# Fitting a minibinder to a DUF2247 family protein

The starting design is a minibinder of 76 residues, and the prediction cannot place it reliably on its target, a DUF2247 family protein from Actinomycetes. Every structure and binding effect described here is computed, not measured in a laboratory.

Target sequence: MSEDLVKFVLPAEFVLSRAAPTPHDLVYGYQRGWLDDEGAVRVAEAALSMGMNLPDAVEELALLLRDDRYRVAELIRAAAEELSASSAALPSENPPRLWLYLALDWVYEHRADFVEPLEVIEMLYADFDYPAEIEGLVRFMPPPPGEPASGSGIEQRWRSYLSRMAEAYSARRSS

Starting design: MEDFSAVVDARLNGRTVRAAVEYDDDDGTLTLLAKGITDADLAQDFTLSFEHEGETETFRREADAASPGRSARLRR

Computed backbone of the complex, before any changes:
């Protein structure tokens, strides 16, 4: 069994400023370690306030009192079971895609705080099972056809990727 | 063998590890990046093998060739 290479928690405020996570997104993000207990509650609260259709466990999660936050892991597991039993995710839902975007956006915004930001991209590439959509951001992988292999090409592709994802997830938040 | 980069299912110490690999023909080295490589793996010599273009490729790594970010350098 292997652990993820990248180990940082995303603040709920950052997550919610970029997207409107669904219950599937919440469960995935918490189980992968992108949200801590407080973050999971904050995201569940947001989903409730937006009027999303929530599993019972996510609704209970959103209503947890501070003294009951030791129950977050239990409620996330219950939510995962409810979601698994009830139906597949919506066609537009792709929890790994959301969290990969959020992680790459976080690293970009805070890259002065990282010793080697491009190395973090490599680790995310492995952690998310080598997604083709960010292959052009990985230093040792081939650039897209007709694009340079240089480091300046990677930075431009990183910004372009984040812009495309920001547009996609902003539209979902507004609707 | 020419330069290449690929995502492969490689054999390492009796297990299969999904990995990104880059072969540099100029210096004859393979760079390996994998979530499934442990500190214990990196502390010892190991052999990596995988299928590439219909051939089984085999590379060796000596323990003192470790690099950061769960990567390793190997030679044929």
């Amino acid at each position: 069994m292997s652990e993820d290479l990248v180990k940082f928690v995303l603040p709920a405020e950052f997550v919610l400023s970029r997207a409107a996570p669904t219950p599937h997104d919440l469960v995935y993000g918490y189980q992968r370690g992108w949200l801590d207990d407080e973050g999971a509650v904050r995201v569940a609260e947001a989903a409730l306030s937006m009027g999303m259709n929530l599993p019972d466990a996510v609704e209970e999660l959103a209503l947890l009192l501070r003294d009951d936050r030791y129950r977050v892991a239990e409620l996330i597991r219950a939510a995962a079971e409810e979601l698994s039993a009830s139906s597949a995710a919506l066609p537009s839902e792709n929890p790994p895609r959301l969290w990969l975007y959020l992680a790459l956006d976080w690293v970009y915004e805070h890259r002065a705080d990282f010793v080697e930001p491009l190395e973090v991209i490599e680790m995310l590439y492995a952690d998310f099972d080598y997604p083709a959509e960010i292959e052009g951001l990985v230093r040792f992988m081939p650039p897209p056809p007709g694009e340079p292999a240089s480091g300046s090409g990677i930075e431009q592709r990183w910004r372009s990727y984040l812009s495309r994802m920001a547009e996609a997830y902003s539209a979902r938040r507004s609707s | 063998m020419e330069d290449f980069s690929a995502v492969v299912d490689a054999r390492l110490n009796g297990r299969t590890v999904r990995a990104a690999v880059e072969y540099d023909d100029d210096d004859g080295t393979l760079t390996l990046l994998a979530k499934g490589i442990t500190d214990a793996d990196l502390a010892q010599d190991f052999t990596l093998s995988f299928e590439h273009e219909g051939e089984t490729e085999t590379f060796r790594r000596e323990a003192d060739a470790a690099s950061p970010g769960r990567s390793a350098r190997l030679r044929r």

Each round edits the parent sequence, meaning the best binder so far, and compares the variant with it.

## Round 1

Q: Binder Ala19, in strand 2, and Gly36, in a loop, have no reliable contacts. What happens to binding in the more polar p.Ala19Gln/p.Gly36Ser variant?

A: It likely goes down. The variant also lacks a dependable pose, so contacts cannot explain the drop. The starting design remains the parent sequence.

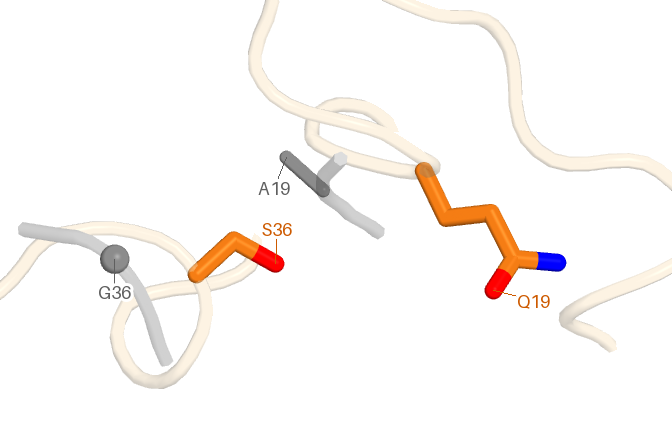
The p.Ala19Gln/p.Gly36Ser edits, with the old binder laid onto the new pose, old side chains gray and new ones orange; target residues, otherwise blue, are too distant to draw. Throughout, dashed lines are the polar contacts of just the one model drawn; a bond that most other predictions lack is treated as absent in the text.

## Round 2

Q: Binder Glu22, in strand 2, has no assignable partner either. Is binding impaired by p.Glu22Tyr?

A: Not at all; it is predicted to be greatly enhanced. The binder now takes a defined position, with Tyr22 against target Pro142. Aromatic rings stack well on proline, and shedding a negative charge may also help on this acid-rich site. The variant becomes the parent sequence.

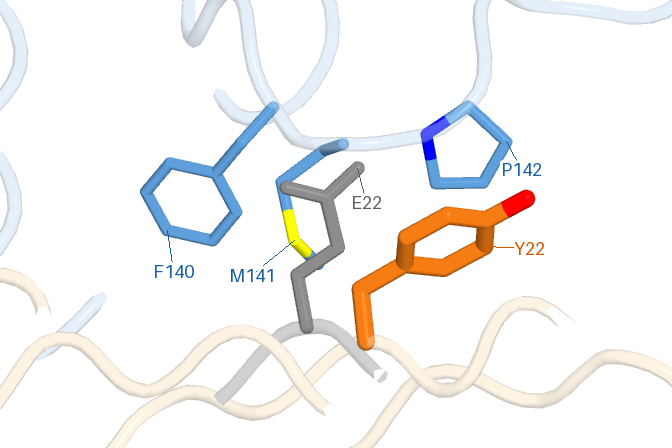
The p.Glu22Tyr edit with target Phe140, Met141 and Pro142.

## Round 3

Q: Binder Ala20, in strand 2, nestles against target Tyr125 and Tyr130. What's the binding outcome of p.Ala20Gly?

A: A large predicted reduction, and the binder can no longer be placed with confidence. Alanine's methyl group probably fills a small space by the two rings, and glycine may also loosen the strand. Ala20 stays.

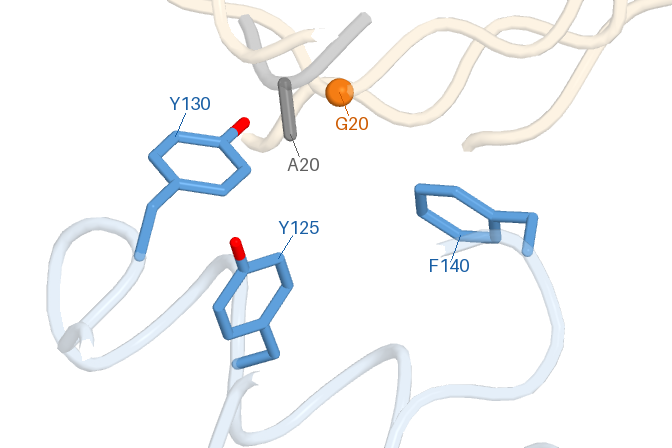
The p.Ala20Gly edit with target Tyr125, Tyr130 and Phe140.

## Round 4

Q: Binder Ser5, in strand 1, touches target Met141 and Pro142, sharing the proline with binder Tyr22. Is the p.Ser5Gln/p.Tyr22His variant expected to keep, gain or lose binding?

A: It is likely to lose binding. Gln5 and His22 keep those contacts, and Gln5 adds a hydrogen bond to target Glu135, but binder Leu33 comes away from target Ala126 and Tyr130. The new bond may not repay the lost packing. Neither edit is kept.

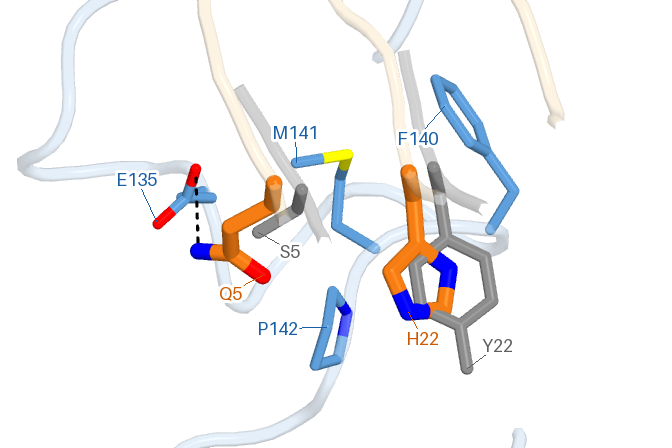
The p.Ser5Gln/p.Tyr22His edits with target Glu135, Phe140, Met141 and Pro142.

## Round 5

Q: Binder Ala19 grazes target Tyr130, and binder Arg70, in a loop, rests on target Leu5. Would the p.Ala19Glu/p.Arg70Met variant outcompete the parent sequence for the target?

A: No, it is predicted to lose. Glu19 hydrogen-bonds to target Tyr130, while Met70 touches target Leu5, Glu119 and Met123 and makes a backbone hydrogen bond to Glu119. However, binder Leu33 leaves target Tyr125, and binder Lys35, though no longer near the like charge of target Arg32, loses its backbone hydrogen bond to Tyr130. These losses, or the more negative charge, may outweigh the gains. The parent sequence stands.

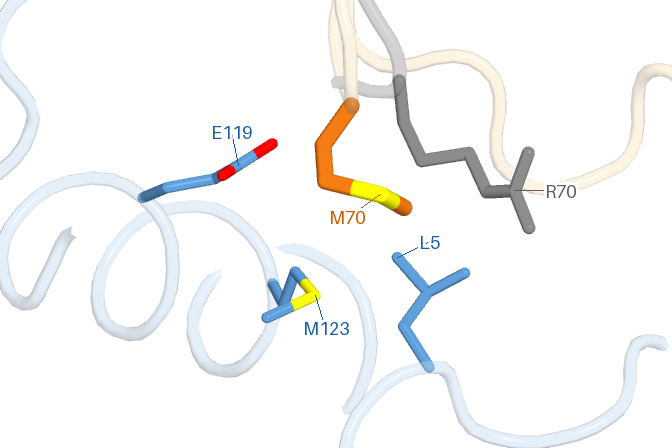
The p.Arg70Met edit with target Leu5, Glu119 and Met123.

## Round 6

Q: Binder Val7, in strand 1, lies against target Tyr130. What happens to binding in the p.Val7Trp variant?

A: It likely goes down sharply, and no trustworthy pose remains. Tryptophan's double ring is probably too bulky for the space beside Tyr130. Val7 is retained.

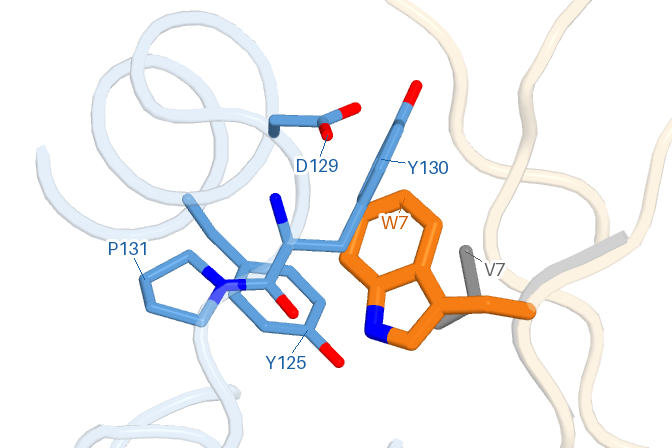
The p.Val7Trp variant laid onto the earlier pose, with target Tyr125, Asp129, Tyr130 and Pro131.

## Round 7

Q: Binder Leu33, in strand 3, sits among target Glu122, Tyr125, Ala126, Tyr130 and Phe140, while binder Arg70 touches target Leu5. Is binding impaired by p.Leu33Tyr/p.Arg70Lys?

A: Yes, predicted binding is severely impaired. Lys70 still touches Leu5. Tyr33 meets target Glu122, Met123 and Phe140, hydrogen-bonding to Glu122 and, through the backbone, to Tyr130. Some contacts form elsewhere, but binder Ser5 and Tyr22 leave target Pro142, and binder Thr31 leaves Phe140. The larger, more polar tyrosine may shift the whole sheet. Both edits are discarded.

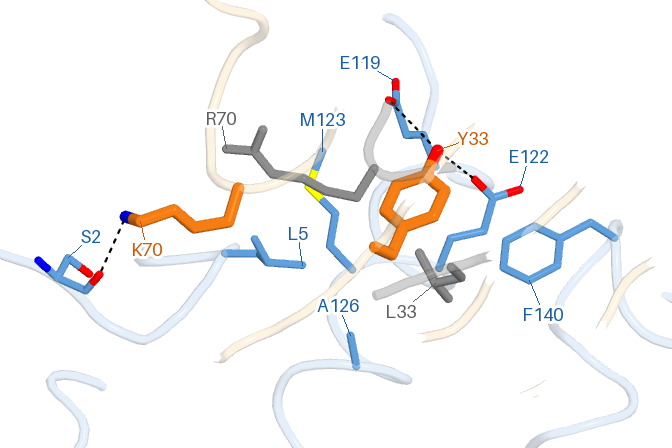
The p.Leu33Tyr/p.Arg70Lys edits with target residues including Leu5, Glu122, Met123 and Phe140.

## Round 8

Q: Binder Ser5 touches target Met141 and Pro142. Binder Arg18, in strand 2, forms a salt bridge with target Asp129 and meets target Tyr130 through packing and a backbone hydrogen bond. What's the binding outcome of p.Ser5Ala/p.Arg18Lys?

A: A predicted improvement. Both positions keep their contacts, and Lys18 also packs against Asp129. Alanine may suit the nonpolar methionine and proline better than serine does, but neither edit can be credited alone. The gain comes despite binder Leu33 losing contact with target Tyr125 and Tyr130, and binder Lys35 with target Leu5. Both edits enter the parent sequence.

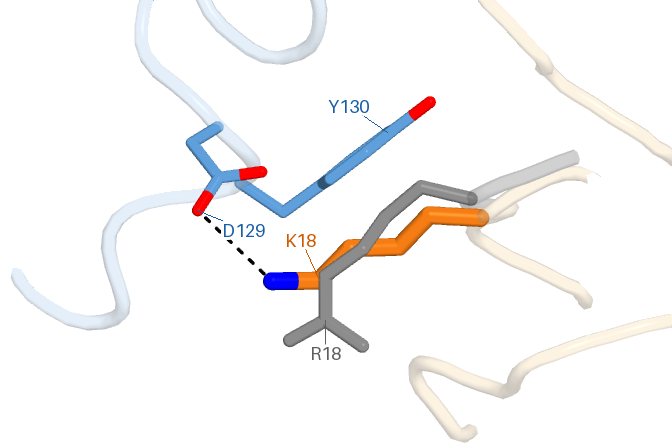
The p.Arg18Lys edit with target Asp129 and Tyr130.

## Round 9

Q: Binder Leu32, in strand 3, has no consistent target contact, and binder Gly36 only brushes target Ser2. Should we expect the p.Leu32Met/p.Gly36Asp variant to keep, gain or lose binding?

A: It is expected to gain binding. Met32 still has no regular partner, but Asp36 hydrogen-bonds to Ser2, which binder Lys35 stops touching. Binder Gly69 also gains a backbone hydrogen bond to target Glu119. These bonds may anchor the loops, although an indirect effect of Met32 remains possible. Both edits are carried forward.

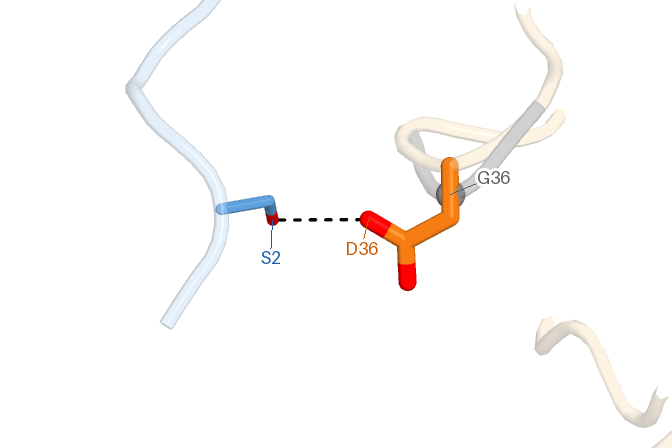
The p.Gly36Asp edit with target Ser2.

## Round 10

Q: Binder Lys18 pairs with target Asp129 and lies along target Tyr130, while binder Arg70 rests on target Leu5. Would the p.Lys18Glu/p.Arg70Glu variant outcompete the parent sequence?

A: No, it is predicted to lose by a wide margin. Glu18 holds on to Tyr130 but puts a negative charge beside Asp129. Glu70 touches target Leu5 and Met123, close to the acidic Glu119 and Glu122, and binder Lys35 loses its salt bridge to target Asp127. Charge repulsion at either site is a plausible cause. Neither edit is adopted.

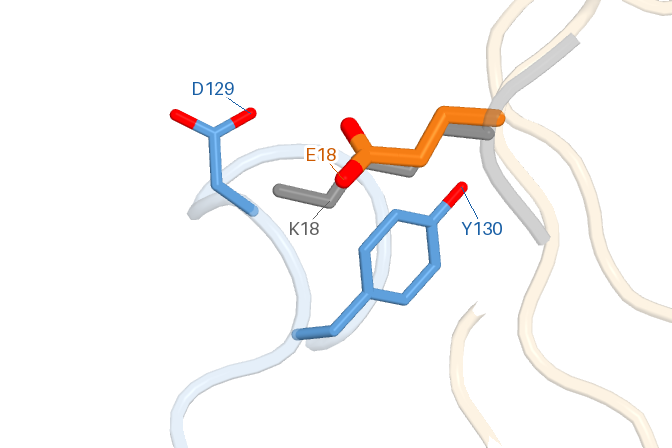
The p.Lys18Glu edit with target Asp129 and Tyr130.

## Round 11

Q: Binder Lys18 engages target Asp129 and Tyr130, and binder Leu33 now touches target Glu122, Ala126, Tyr130 and Phe140. What happens to binding in the p.Lys18Val/p.Leu33His variant?

A: It likely falls steeply. Val18 retains only packing against Tyr130. His33 hydrogen-bonds to Tyr130 but packs against Phe140 alone. Binder Ala5 also parts from target Met141, and binder Tyr22 from Phe140. The new hydrogen bonds probably cannot replace both a salt bridge and leucine's nonpolar fit. The parent sequence is unchanged.

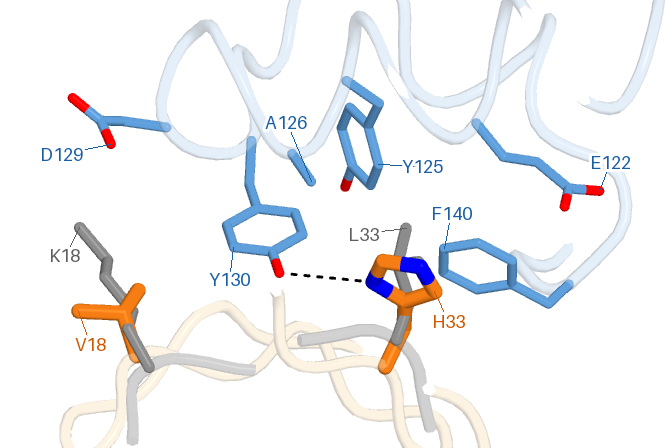
The p.Lys18Val/p.Leu33His edits with target residues including Glu122, Asp129, Tyr130 and Phe140.

## Round 12

Q: Binder Ala5 sits against target Met141 and Pro142, and binder Lys18 against target Asp129 and Tyr130. Is binding impaired by p.Ala5Val/p.Lys18Met?

A: Yes, heavily so in the prediction. The pose becomes too uncertain for contacts to be read. Methionine has roughly lysine's length without the charge for a salt bridge, and branched valine may crowd the proline, so either could be responsible. Both edits are dropped.

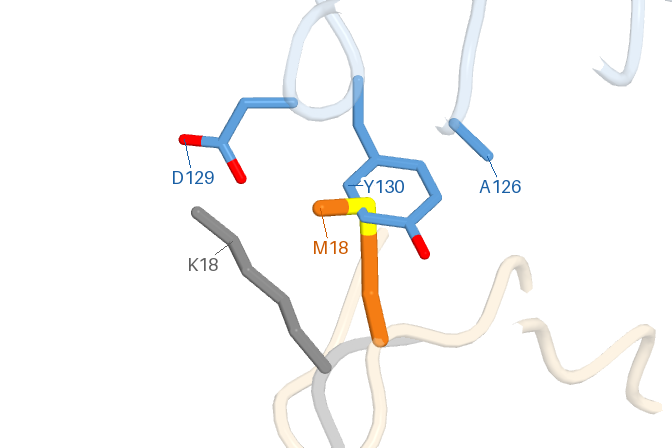
The p.Lys18Met edit, with the variant laid onto the earlier pose beside target Ala126, Asp129 and Tyr130.

## Round 13

Q: Binder Thr31, in strand 3, touches target Phe140, and binder Arg70 touches target Leu5. What's the binding outcome of p.Thr31Lys/p.Arg70Glu?

A: A large computed reduction. Neither new residue holds a lasting contact. Binder Ala5 and Tyr22 leave target Pro142, binder Ala20 trades target Tyr125 for Phe140, and binder Val7 picks up Tyr125. The sheet appears to slide, perhaps because lysine suits the phenyl ring poorly or because the target's acids repel glutamate. The parent sequence holds.

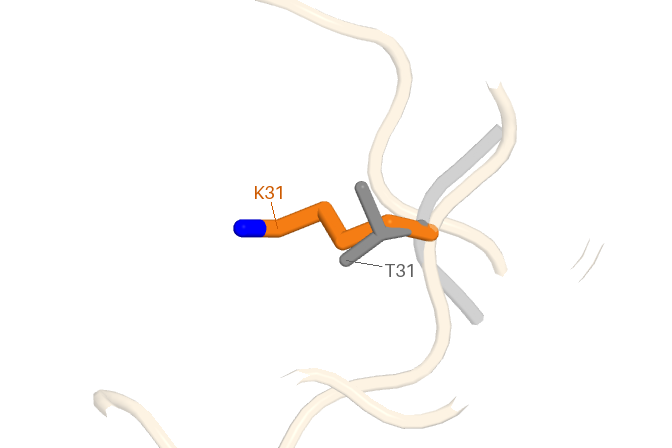
The p.Thr31Lys edit, with the old binder laid onto the new pose and no target residue near enough to draw.

## Round 14

Q: Binder Val7 and Leu33 both touch target Tyr130, and Leu33 also reaches target Glu122, Ala126 and Phe140. Is the p.Val7Ala/p.Leu33His variant expected to keep, gain or lose binding?

A: It is likely to lose binding. Ala7 only skims target Asp129 and Tyr130, and His33 keeps just Phe140. Binder Ala20 gains target Met141, but binder Lys18 loses its salt bridge and backbone hydrogen bond. Thinner packing around Tyr130 may unsettle these neighboring polar contacts. Neither edit is kept.

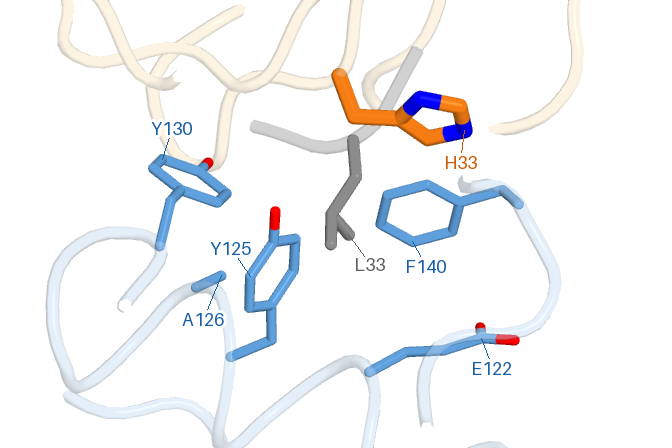
The p.Leu33His edit with target Glu122, Tyr125, Ala126, Tyr130 and Phe140.

## Round 15

Q: Binder Thr31 rests on target Phe140, and binder Ala34, in a loop, just reaches target Tyr130. Would the p.Thr31Tyr/p.Ala34Gly variant outcompete the parent sequence?

A: Plausibly not; they look evenly matched in the prediction. Tyr31 and Gly34 keep the same contacts. Binder Arg70 gains target Met123 and binder Ser71 gains Phe140, while binder Ala5 loses target Met141 and binder Gly69 its bond to target Glu119. Gains and losses may cancel, and the parent sequence stays.

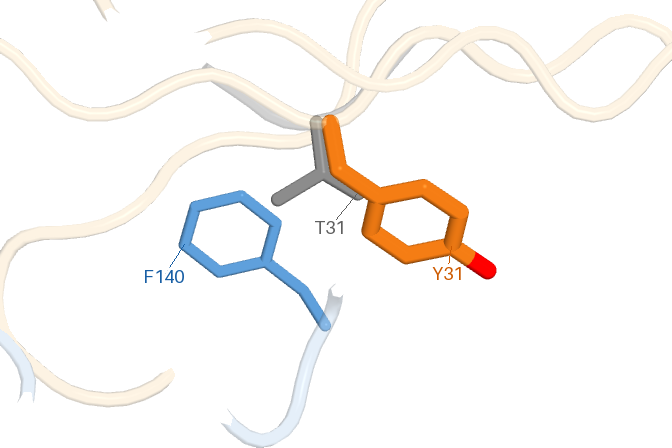
The p.Thr31Tyr edit with target Phe140.

## What this target wants from a binder

The best design comes from round 9 and carries p.Ser5Ala/p.Arg18Lys/p.Glu22Tyr/p.Leu32Met/p.Gly36Asp. It is predicted to bind far better than the start, through a confidently modelled interface.

Final design: MEDFAAVVDARLNGRTVKAAVYYDDDDGTLTMLAKDITDADLAQDFTLSFEHEGETETFRREADAASPGRSARLRR

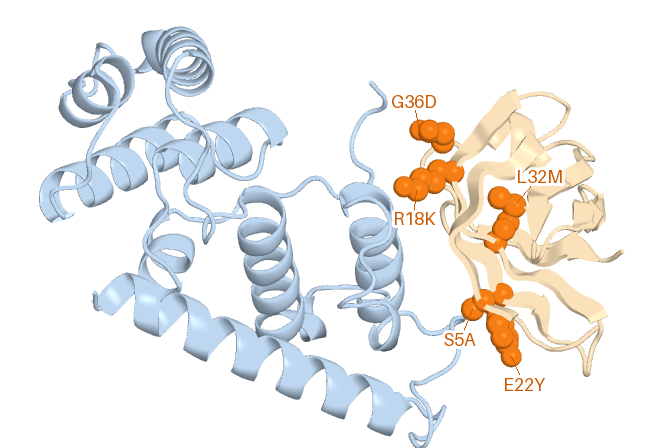
The whole final complex, with the target pale blue, the binder pale orange and side chains that differ from the start as orange spheres.

The predictions favor three strands that present a closely fitted, mostly nonpolar face to target Tyr125, Tyr130 and the Phe140 to Pro142 loop. Single edits give the clearest lessons: tyrosine rather than glutamate at binder position 22, alanine rather than glycine at 20, and valine rather than tryptophan at 7. Paired edits suggest a small residue at 5 and leucine at 33, while 31 accepts threonine or tyrosine against target Phe140.

Around that face, the predictions favor charges that complement the target's acids. Binder Lys18 pairs with target Asp129, and the unedited binder Lys35 with target Asp4 and Asp127. In the binder's loops, Asp36 and the Gly69 backbone hydrogen-bond to target Ser2 and Glu119 respectively, and binder Arg70 rests on target Leu5.

The predictions argue against removing the positive charge at binder position 18, placing glutamate at 70, or putting a polar ring at 33, although each is tried only alongside another edit. They also warn against trading the packing around the target's aromatic rings for an extra hydrogen bond.